Substitutions in an antibody Fv against a Eubacteriales transporter

The target was a transporter from Eubacteriales, possibly a single domain of it: MYYYSQMPKPPKGPPPSFTPKKSSGSKLKLGPGPSPMAVDPGSIRFCLYKFTYIWLRDGRGFWTFLMYVGPRSVSGFRWQRNRWVFFGTDLRNIDSFFCK

The starting Fv, with each chain numbered sequentially, was: VH: QVQLVESGGGVVRPGRSLRLSCAASGFTFSSYNMNWVRQAPGKGLEWVAYIKYDGSEKYYRDSVKGRFTISRDDSKNTLYLQMNSLRTEDTAVYYCARDLNDASLLDYFYDNMAVWGLGTTVTVSS VL: DIVMTQSPLSLSVTPGEPASISCRSSQSLLAMFGVSMLDWYLQKPGHSPQLLIYLTFIRASGVPDRFSGSGSGTEYTLKISRVEAEDVGVYYCMQSASGRYTFGQGTKLEIK

Backbone model:
Amino acid sequence: MYYYSQMPKPPKGPPPSFTPKKSSGSKLKLGPGPSPMAVDPGSIRFCLYKFTYIWLRDGRGFWTFLMYVGPRSVSGFRWQRNRWVFFGTDLRNIDSFFCK
Amino acid sequence: QVQLVESGGGVVRPGRSLRLSCAASGFTFSSYNMNWVRQAPGKGLEWVAYIKYDGSEKYYRDSVKGRFTISRDDSKNTLYLQMNSLRTEDTAVYYCARDLNDASLLDYFYDNMAVWGLGTTVTVSS
Amino acid sequence: DIVMTQSPLSLSVTPGEPASISCRSSQSLLAMFGVSMLDWYLQKPGHSPQLLIYLTFIRASGVPDRFSGSGSGTEYTLKISRVEAEDVGVYYCMQSASGRYTFGQGTKLEIK
């Protein structure tokens, strides 16, 4: 899915019950994009439709299920208070990520 | 409880000025972008002006640009609309509306104009 | 400015039946995160506007699930699966894709 035209369905169950160590994650390395306001999302694009733990640059970390990876942002669902919440963040806010 | 209360409306002749105020309570006013939206009698909604949470960006509909000024005073939790050179076409109910929490956008993307005041009536007539 | 065009401008619906309102924009409303910057508002008689749907399809807090939104690019739809008497009022679409917001003309919904 490259654009949302209607409310997507969240994953049926919770994310993995563990919190990965940041050292087990991949540092997000953004490539140059086709315009000044766009970037190559790098290897996080391979986490599309996977449970993905994201560490933001401010130190926060959380489980997600990514459904969109674009030239500036990711979006999908974030695990919060025992439920999936629709969310998005700028790629430049992401320090590192873990998916498998 | 989150609340927006407009004031300053009234009846004035064309060419005069009015200043509208919107008092905010129940939330961190300084984090939110804000709007004025108006509605002429029997007509639809019409966006008027926007101000960013830090005051760094302001936008106006073309028909009011140069005559109206949006501003905010975060120490008083108050949004303002200074309306100069009023015309009969400016007759409307004026609403203030809270826009997104731009100061913390990194946390999640957010609804626009989820909170509205009750409106204040401006009548411009000769 | 982005022009927003609603159709129909008036609807008369028997209670319990579905309703559908279309909104077209003069240019794409697509923004970051893969979503479009299109809201739906309801103004009940004698009241301030209230947000129903934002980002094309996300229901605002307290809005019943009989309301749903969809669309992308330049064409958007609000659906009410079963109209109730409390749904009477004027429905507006609005774009926030530019810094200069614009509303559609409004669609008046009445009970037949």
């Amino acid at each position: 899915m490259y654009y949302y035209s209607q409310m997507p369905k969240p994953p049926k169950g919770p994310p993995p019950s563990f919190t990965p160590k940041k050292s087990s994650g991949s540092k997000l390395k953004l490539g140059p994009g086709p315009s000044p306001m766009a970037v190559d999302p790098g290897s996080i694009r391979f986490c599309l439709y996977k449970f993905t733990y994201i560490w933001l640059r401010d130190g926060r970390g959380f489980w997600t299920f990514l459904m969109y990876v674009g030239p500036r942002s990711v979006s999908g669902f974030r695990w919060q208070r025992n439920r999936w919440v629709f969310f998005g963040t700028d790629l430049r806010n992401i320090d590192s990520f873990f998916c498998k | 409880q989150v609340q927006l209360v407009e004031s300053g409306g009234g009846v004035v002749r064309p060419g005069r000025s009015l200043r509208l105020s919107c008092a905010a309570s129940g939330f961190t006013f300084s984090s939110y972008n804000m709007n004025w939206v108006r509605q002429a009698p029997g007509k639809g909604l019409e966006w008027v002006a926007y101000i960013k949470y830090d005051g760094s960006e302001k936008y106006y509909r073309d028909s009011v640009k140069g005559r109206f000024t949006i501003s905010r005073d975060d120490s008083k939790n108050t949004l303002y609309l200074q309306m100069n050179s009023l015309r009969t076409e400016d007759t409307a109910v004026y609403y203030c509306a809270r826009d997104l929490n731009d100061a913390s956008l990194l946390d999640y993307f957010y609804d626009n104009m989820a909170v509205w005041g009750l409106g204040t009536t401006v009548t411009v007539s000769s | 400015d982005i022009v927003m065009t609603q159709s129909p401008l008036s609807l008369s619906v028997t209670p319990g039946e579905p309703a559908s309102i279309s909104c077209r924009s003069s240019q794409s409303l697509l923004a970051m995160f893969g979503v479009s910057m299109l809201d739906w508002y309801l103004q009940k008689p004698g009241h301030s506007p209230q947000l129903l749907i934002y980002l094309t399809f996300i229901r605002a807090s307290g809005v019943p699930d009989r309301f749903s939104g969809s669309g992308s690019g330049t064409e958007y739809t609000l659906k009410i699966s079963r109209v109730e008497a409390e749904d009477v009022g004027v429905y507006y679409c609005m774009q926030s894709a530019s810094g200069r917001y614009t509303f559609g003309q409004g669609t008046k919904l009445e009970i037949k």

Every structure and every verdict on binding here came from prediction, not measurement.

Variant 1. When heavy L106Y, heavy D107E and light G34I were introduced, predicted binding weakened sharply relative to the starting design, which remained the baseline. In CDR-H3, heavy L106 had rested against target N93, and heavy D107 had formed a salt bridge with target R60. In CDR-L1, light G34 had shared a backbone hydrogen bond with target Y4. All three replacements were larger, so crowding was plausible, but the variant could not be placed reliably on the target.

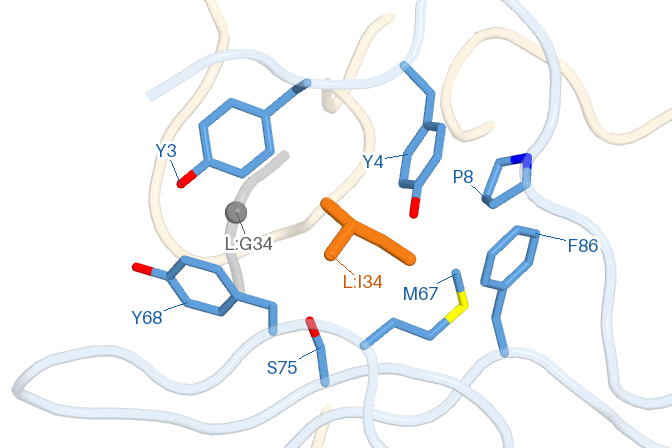
Light G34I is shown near target Y3, Y4 and Y68, with the old residue gray, the new one orange and the target blue. Dashes in these pictures mark polar contacts in a single prediction; a bond that most other predictions lack is treated as absent in the text.

Variant 2. The predicted effect of heavy L106W, light M32G and light G34V was much weaker binding, and no dependable pose emerged. Glycine removed the CDR-L1 methionine side chain that had lain against target D90, while tryptophan put a large ring where leucine had met target N93. Valine at light 34 may also have restricted the backbone that bonded to target Y4, since glycine adopts conformations that branched residues disfavor.

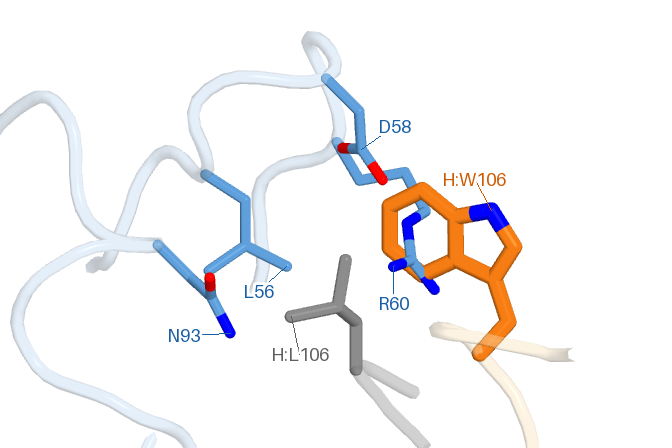
Heavy L106W is laid onto the baseline pose near target L56, D58, R60 and N93.

Variant 3. After light V35A, the binder was predicted to hold the target far more loosely than the baseline did. This CDR-L1 valine had touched both Y4, in a target loop, and F86, on a target strand. With alanine, the model gave no trustworthy placement. Because the substitution stood alone and removed only two methyl groups, it suggested that nonpolar bulk beside these aromatic rings mattered greatly.

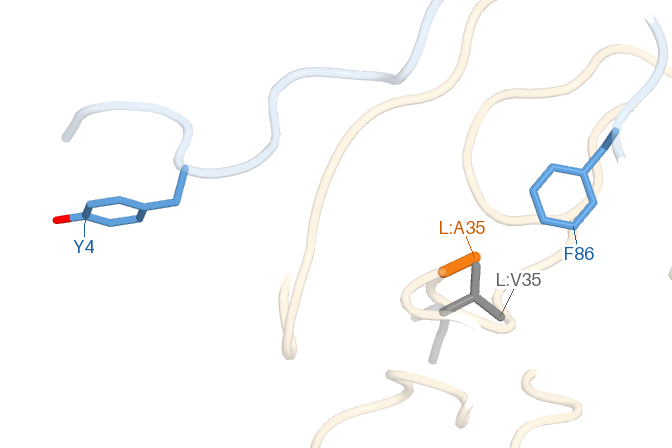
Light V35A is shown with target Y4 and F86.

Variant 4. With light M32N, G34I and I58M introduced, binding was expected to weaken greatly. The original residues had contacted target D90, Y4 and F86, respectively. The substitutions made light 32 polar, added bulk at light 34 and exchanged a branched CDR-L2 side chain for a flexible one. The resulting pose was too uncertain to show which change did the damage.

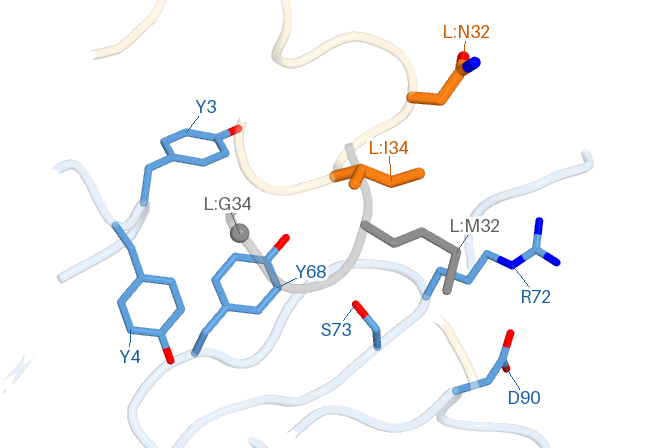
Light G34I and M32N are laid onto the baseline pose near target Y4, Y68, S73 and D90.

Variant 5. The computed effect of light L30V and F33L was a large loss of binding. Within CDR-L1, L30 had leaned on target Y3, while F33 had lain against target S73, G88 and T89 and made backbone hydrogen bonds with target S73 and S75. Both replacements were hydrophobic but smaller, and no convincing complex was found. Reach or a flat aromatic face may therefore have mattered beyond hydrophobicity alone.

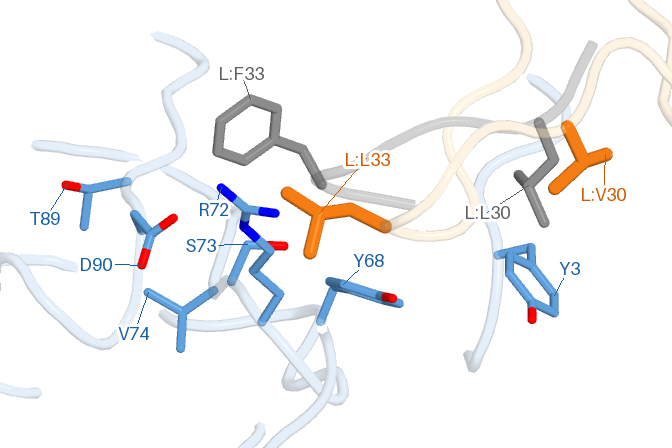
Light F33L and L30V are laid onto the baseline pose near target Y3, S73 and T89.

Variant 6. After light F33V and G34M, the modelled grip was far looser than the baseline's, and the binder's position was unresolved. Valine took away the ring that had covered target S73, G88 and T89, and methionine added a long side chain at the backbone link to target Y4. Lost packing, a disturbed loop or both could have been responsible.

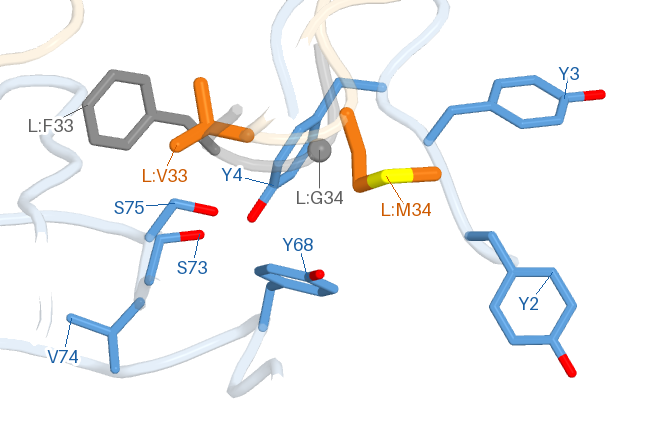
Light F33V and G34M are shown with target Y4, Y68, S73 and S75.

Variant 7. When heavy F109D and light M32N were introduced, predicted binding improved, and this variant became the baseline. Heavy F109 in CDR-H3 had packed against target F86, F87 and G88, whereas the aspartate made no lasting contact. Light N32 gave up methionine's packing on target D90 and only grazed target R72 and S73. Light F57 in CDR-L2 also lost its contact with target S5. These mostly lost contacts did not explain the gain.

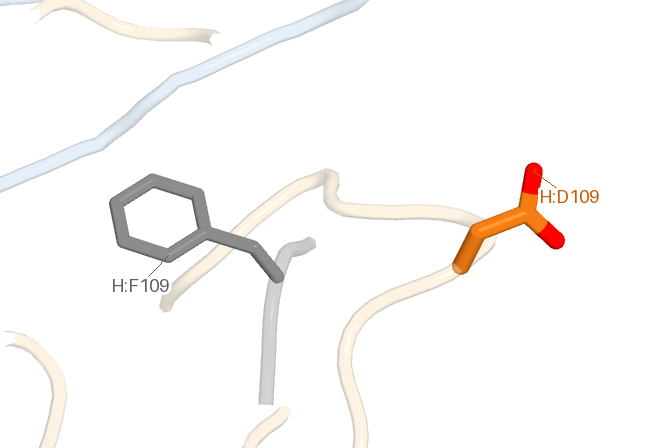
Heavy F109D is shown with the old binder laid onto the new pose and no target residue close enough to draw.

Variant 8. The predicted effect of light I58F was stronger binding, and it was carried forward. Isoleucine at this CDR-L2 position had contacted target F86; phenylalanine kept that contact and also reached target P8. Aromatic rings pack well against proline, so the larger side chain plausibly helped by spanning the target's loop and strand. The pose shifted too. Light N32 gained backbone hydrogen bonds with target Y68 and S73, and light L55 met target F86 as light F57 left it. Hydrogen bonds from light F33 to target S73 and from light framework G71 to target S5 were lost.

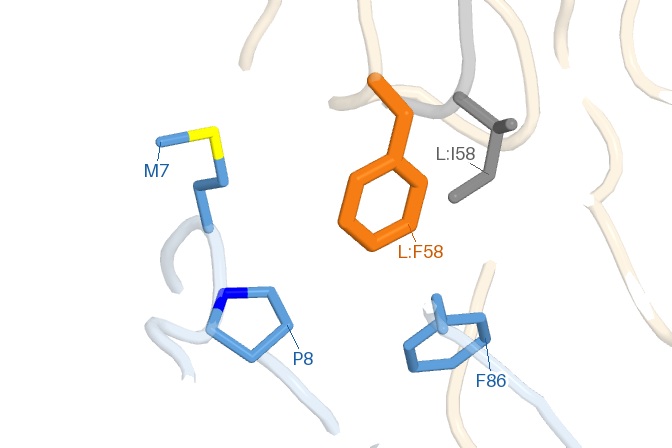
Light I58F is shown with target M7, P8 and F86.

Variant 9. After heavy L105Q, light L30Y and light G34M, the binder was expected to hold on far more loosely than the baseline. Heavy Q105 in CDR-H3, like the leucine, only brushed the surface around target R60, and light Y30 still met target Y3. Light M34 kept the backbone bond to target Y4 and added packing against target Y3, Y4 and Y68. Further contacts appeared with target S5 and M7. The contacts thus offered no explanation for the loss, and showed that touching more of the target need not improve a design.

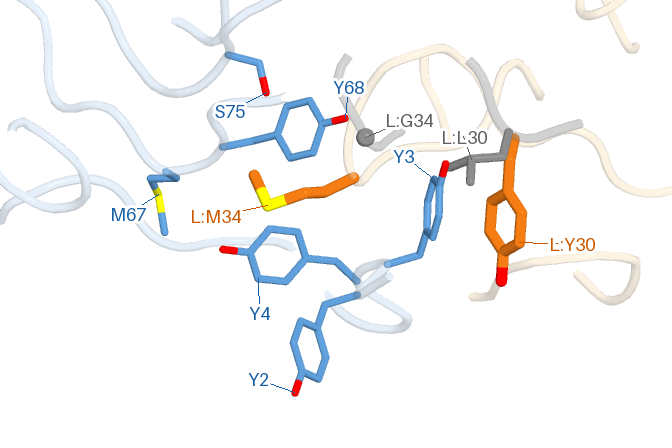
Light G34M and L30Y are shown with target Y3, Y4 and Y68.

Variant 10. With light N32M introduced, predicted binding stayed about the same, so the baseline kept asparagine. The restored methionine preserved the backbone hydrogen bonds with target Y68 and S73 and added packing against target S73 and D90, to no evident benefit. This tolerance hinted that heavy F109D had driven the gain in variant 7, although the pose had since changed.

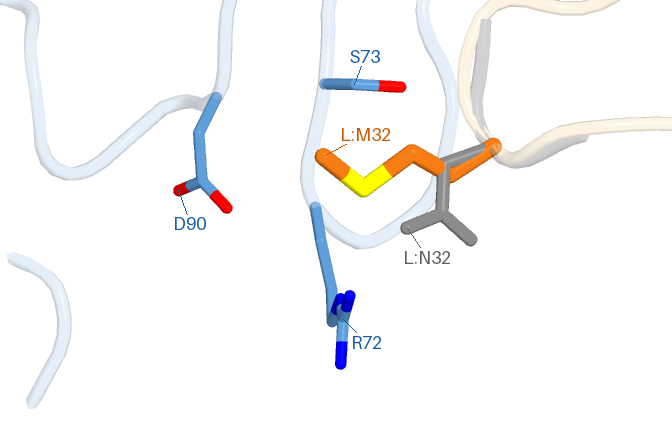
Light N32M is shown with target R72, S73 and D90.

Variant 11. The computed effect of heavy Y110G, light A31S and light N32M was much stronger binding, and all three entered the baseline. Heavy Y110 in CDR-H3 had skimmed target R81 and R83, but glycine made no persistent contact, nor did either residue at light 31 in CDR-L1. Light M32 packed against target S73 and D90, keeping the backbone bond with S73 but not Y68, while light V35 lost touch with target Y4. Since N32M alone had been neutral, the gain presumably required at least one of the other substitutions. A change in loop shape was possible, but the contacts did not reveal the cause.

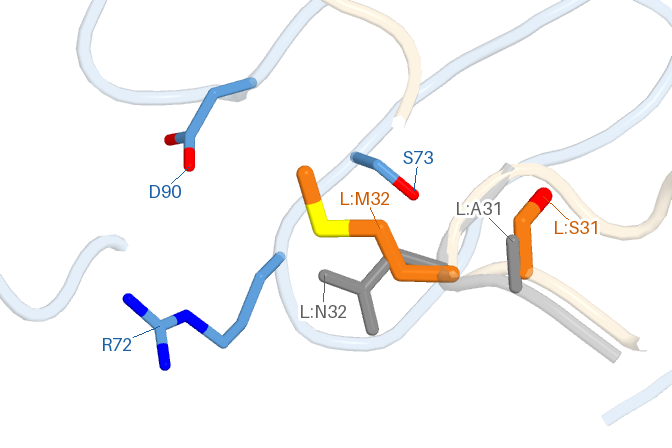
Light N32M and A31S are shown with target R72, S73 and D90.

Variant 12. After light G34L, L55G and F57N, the predicted hold was far looser than the baseline's, with no reliable pose. In CDR-L2, L55 had rested on target F86, and F57 had lain along target Y4, Q6, M7 and P8. Glycine and asparagine probably offered too little nonpolar surface for that patch, although leucine at the backbone link to target Y4 could also have contributed.

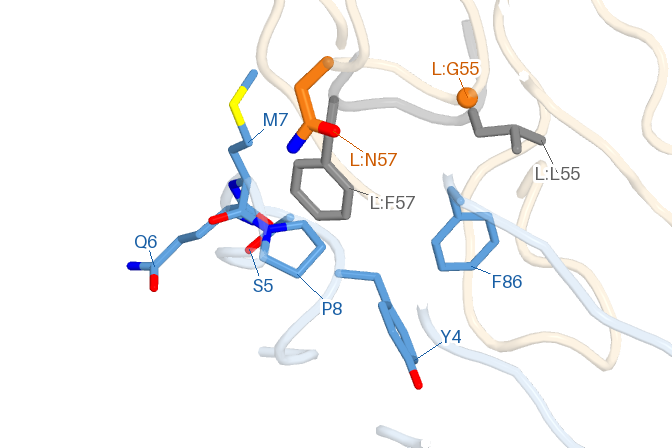
Light F57N and L55G are shown with target Y4 through P8 and F86.

Variant 13. When heavy L105D, light F33N and light F57M were introduced, modelled binding fell steeply and the arrangement of the complex became uncertain. Heavy L105 had by now been packing against target R60. Aspartate might in principle have paired with that arginine, but any such benefit was outweighed. The loss of two light-chain rings, one over target S73, G88 and T89 and the other along the target loop from Y4 to P8, was a plausible but unproven cause.

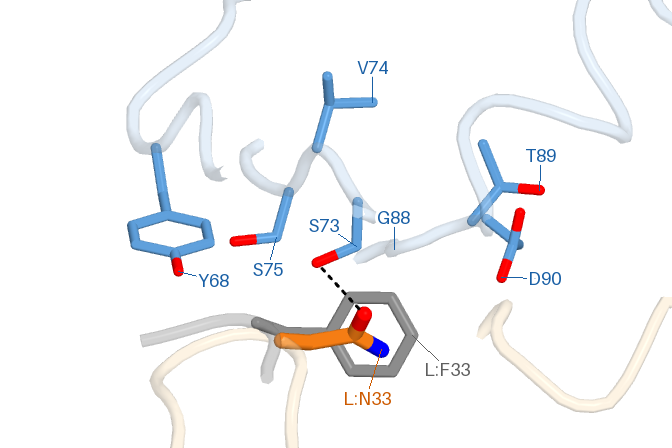
Light F33N is shown with target S73, S75, G88 and T89.

Variant 14. The expected effect of heavy D107N was neither stronger nor weaker binding, and it was not kept. The aspartate's original salt bridge with target R60 was already absent from the baseline. Asparagine formed hydrogen bonds with target R78 and Q80, and heavy L105 gained packing against target L56 and T89. The new polar bonds may have merely repaid the cost of displacing water.

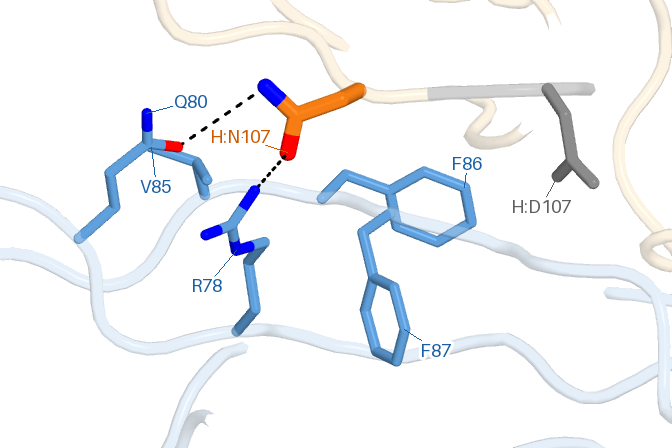
Heavy D107N is shown near target R78 and Q80, with the old binder laid onto the new pose.

Variant 15. After heavy Y108F, the binder was predicted to hold on about as tightly as the baseline, which stayed unchanged. The CDR-H3 tyrosine had made only glancing contact with target F86 and F87. Phenylalanine settled against both, and heavy L105 reached target L56. The hydroxyl therefore seemed dispensable, but the closer aromatic packing brought no clear advantage.

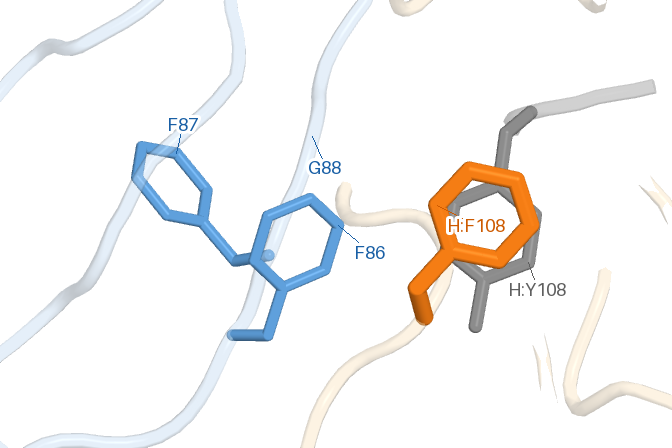
Heavy Y108F is shown near target F86, F87 and G88, with the old binder laid onto the new pose.

Variant 16. With light L30V and F58T introduced, predicted binding weakened greatly. Valine scarcely reached target Y3, against which leucine had packed. Light F58 had contacted target P8, F77 and F86, whereas the small, polar threonine made no stable contact. Losing that ring fitted the lesson of variant 8, but the shorter side chain at light 30 may have shared the blame.

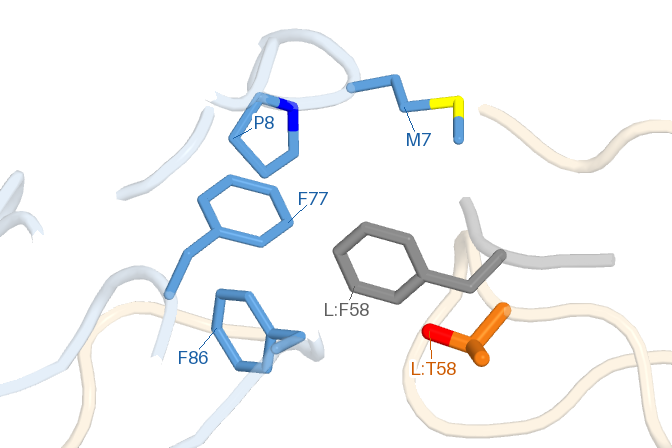
Light F58T is shown with target M7, P8, F77 and F86.

The best design overall was variant 11, predicted to bind far better than the start. It carried heavy F109D and Y110G with light A31S and I58F, light 32 having returned to methionine.

Its sequence was: VH: QVQLVESGGGVVRPGRSLRLSCAASGFTFSSYNMNWVRQAPGKGLEWVAYIKYDGSEKYYRDSVKGRFTISRDDSKNTLYLQMNSLRTEDTAVYYCARDLNDASLLDYDGDNMAVWGLGTTVTVSS VL: DIVMTQSPLSLSVTPGEPASISCRSSQSLLSMFGVSMLDWYLQKPGHSPQLLIYLTFFRASGVPDRFSGSGSGTEYTLKISRVEAEDVGVYYCMQSASGRYTFGQGTKLEIK

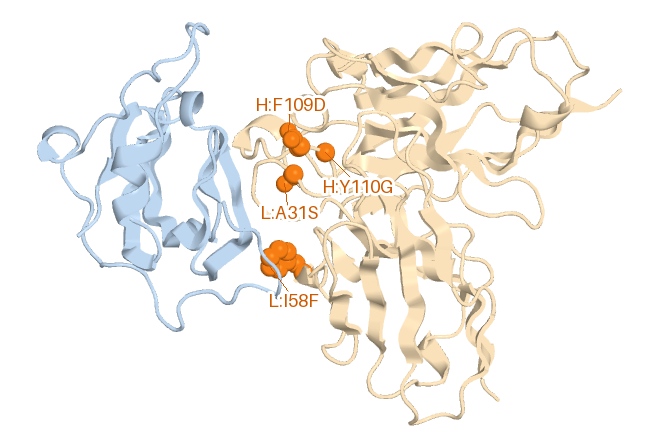
The final complex is shown with the target pale blue, the binder pale orange and side chains that differ from the start as orange spheres.

Taken together, the predictions favored an interface carried by light CDR-L1 and CDR-L2. Single substitutions gave the clearest advice: phenylalanine at light 58, facing target P8, F77 and F86, and valine rather than alanine at light 35, beside target F86. Combined substitutions suggested, less firmly, keeping aromatic rings at light 33, against target S73, G88 and T89, and at light 57, along the target's N-terminal loop. They likewise supported leucines at light 30 and 55, against target Y3 and F86. Glycine was the safest choice at light 34, since every variant replacing it fared far worse, though none changed it alone. Light 32 accepted either methionine or asparagine.

In CDR-H3, the favored design kept heavy L105 against target R60 and had aspartate and glycine in place of the rings at heavy 109 and 110, while added contacts at heavy 107 and 108 earned nothing. Above all, the predictions argued against shrinking the light-chain side chains that met the target's aromatic residues and P8, or making them polar.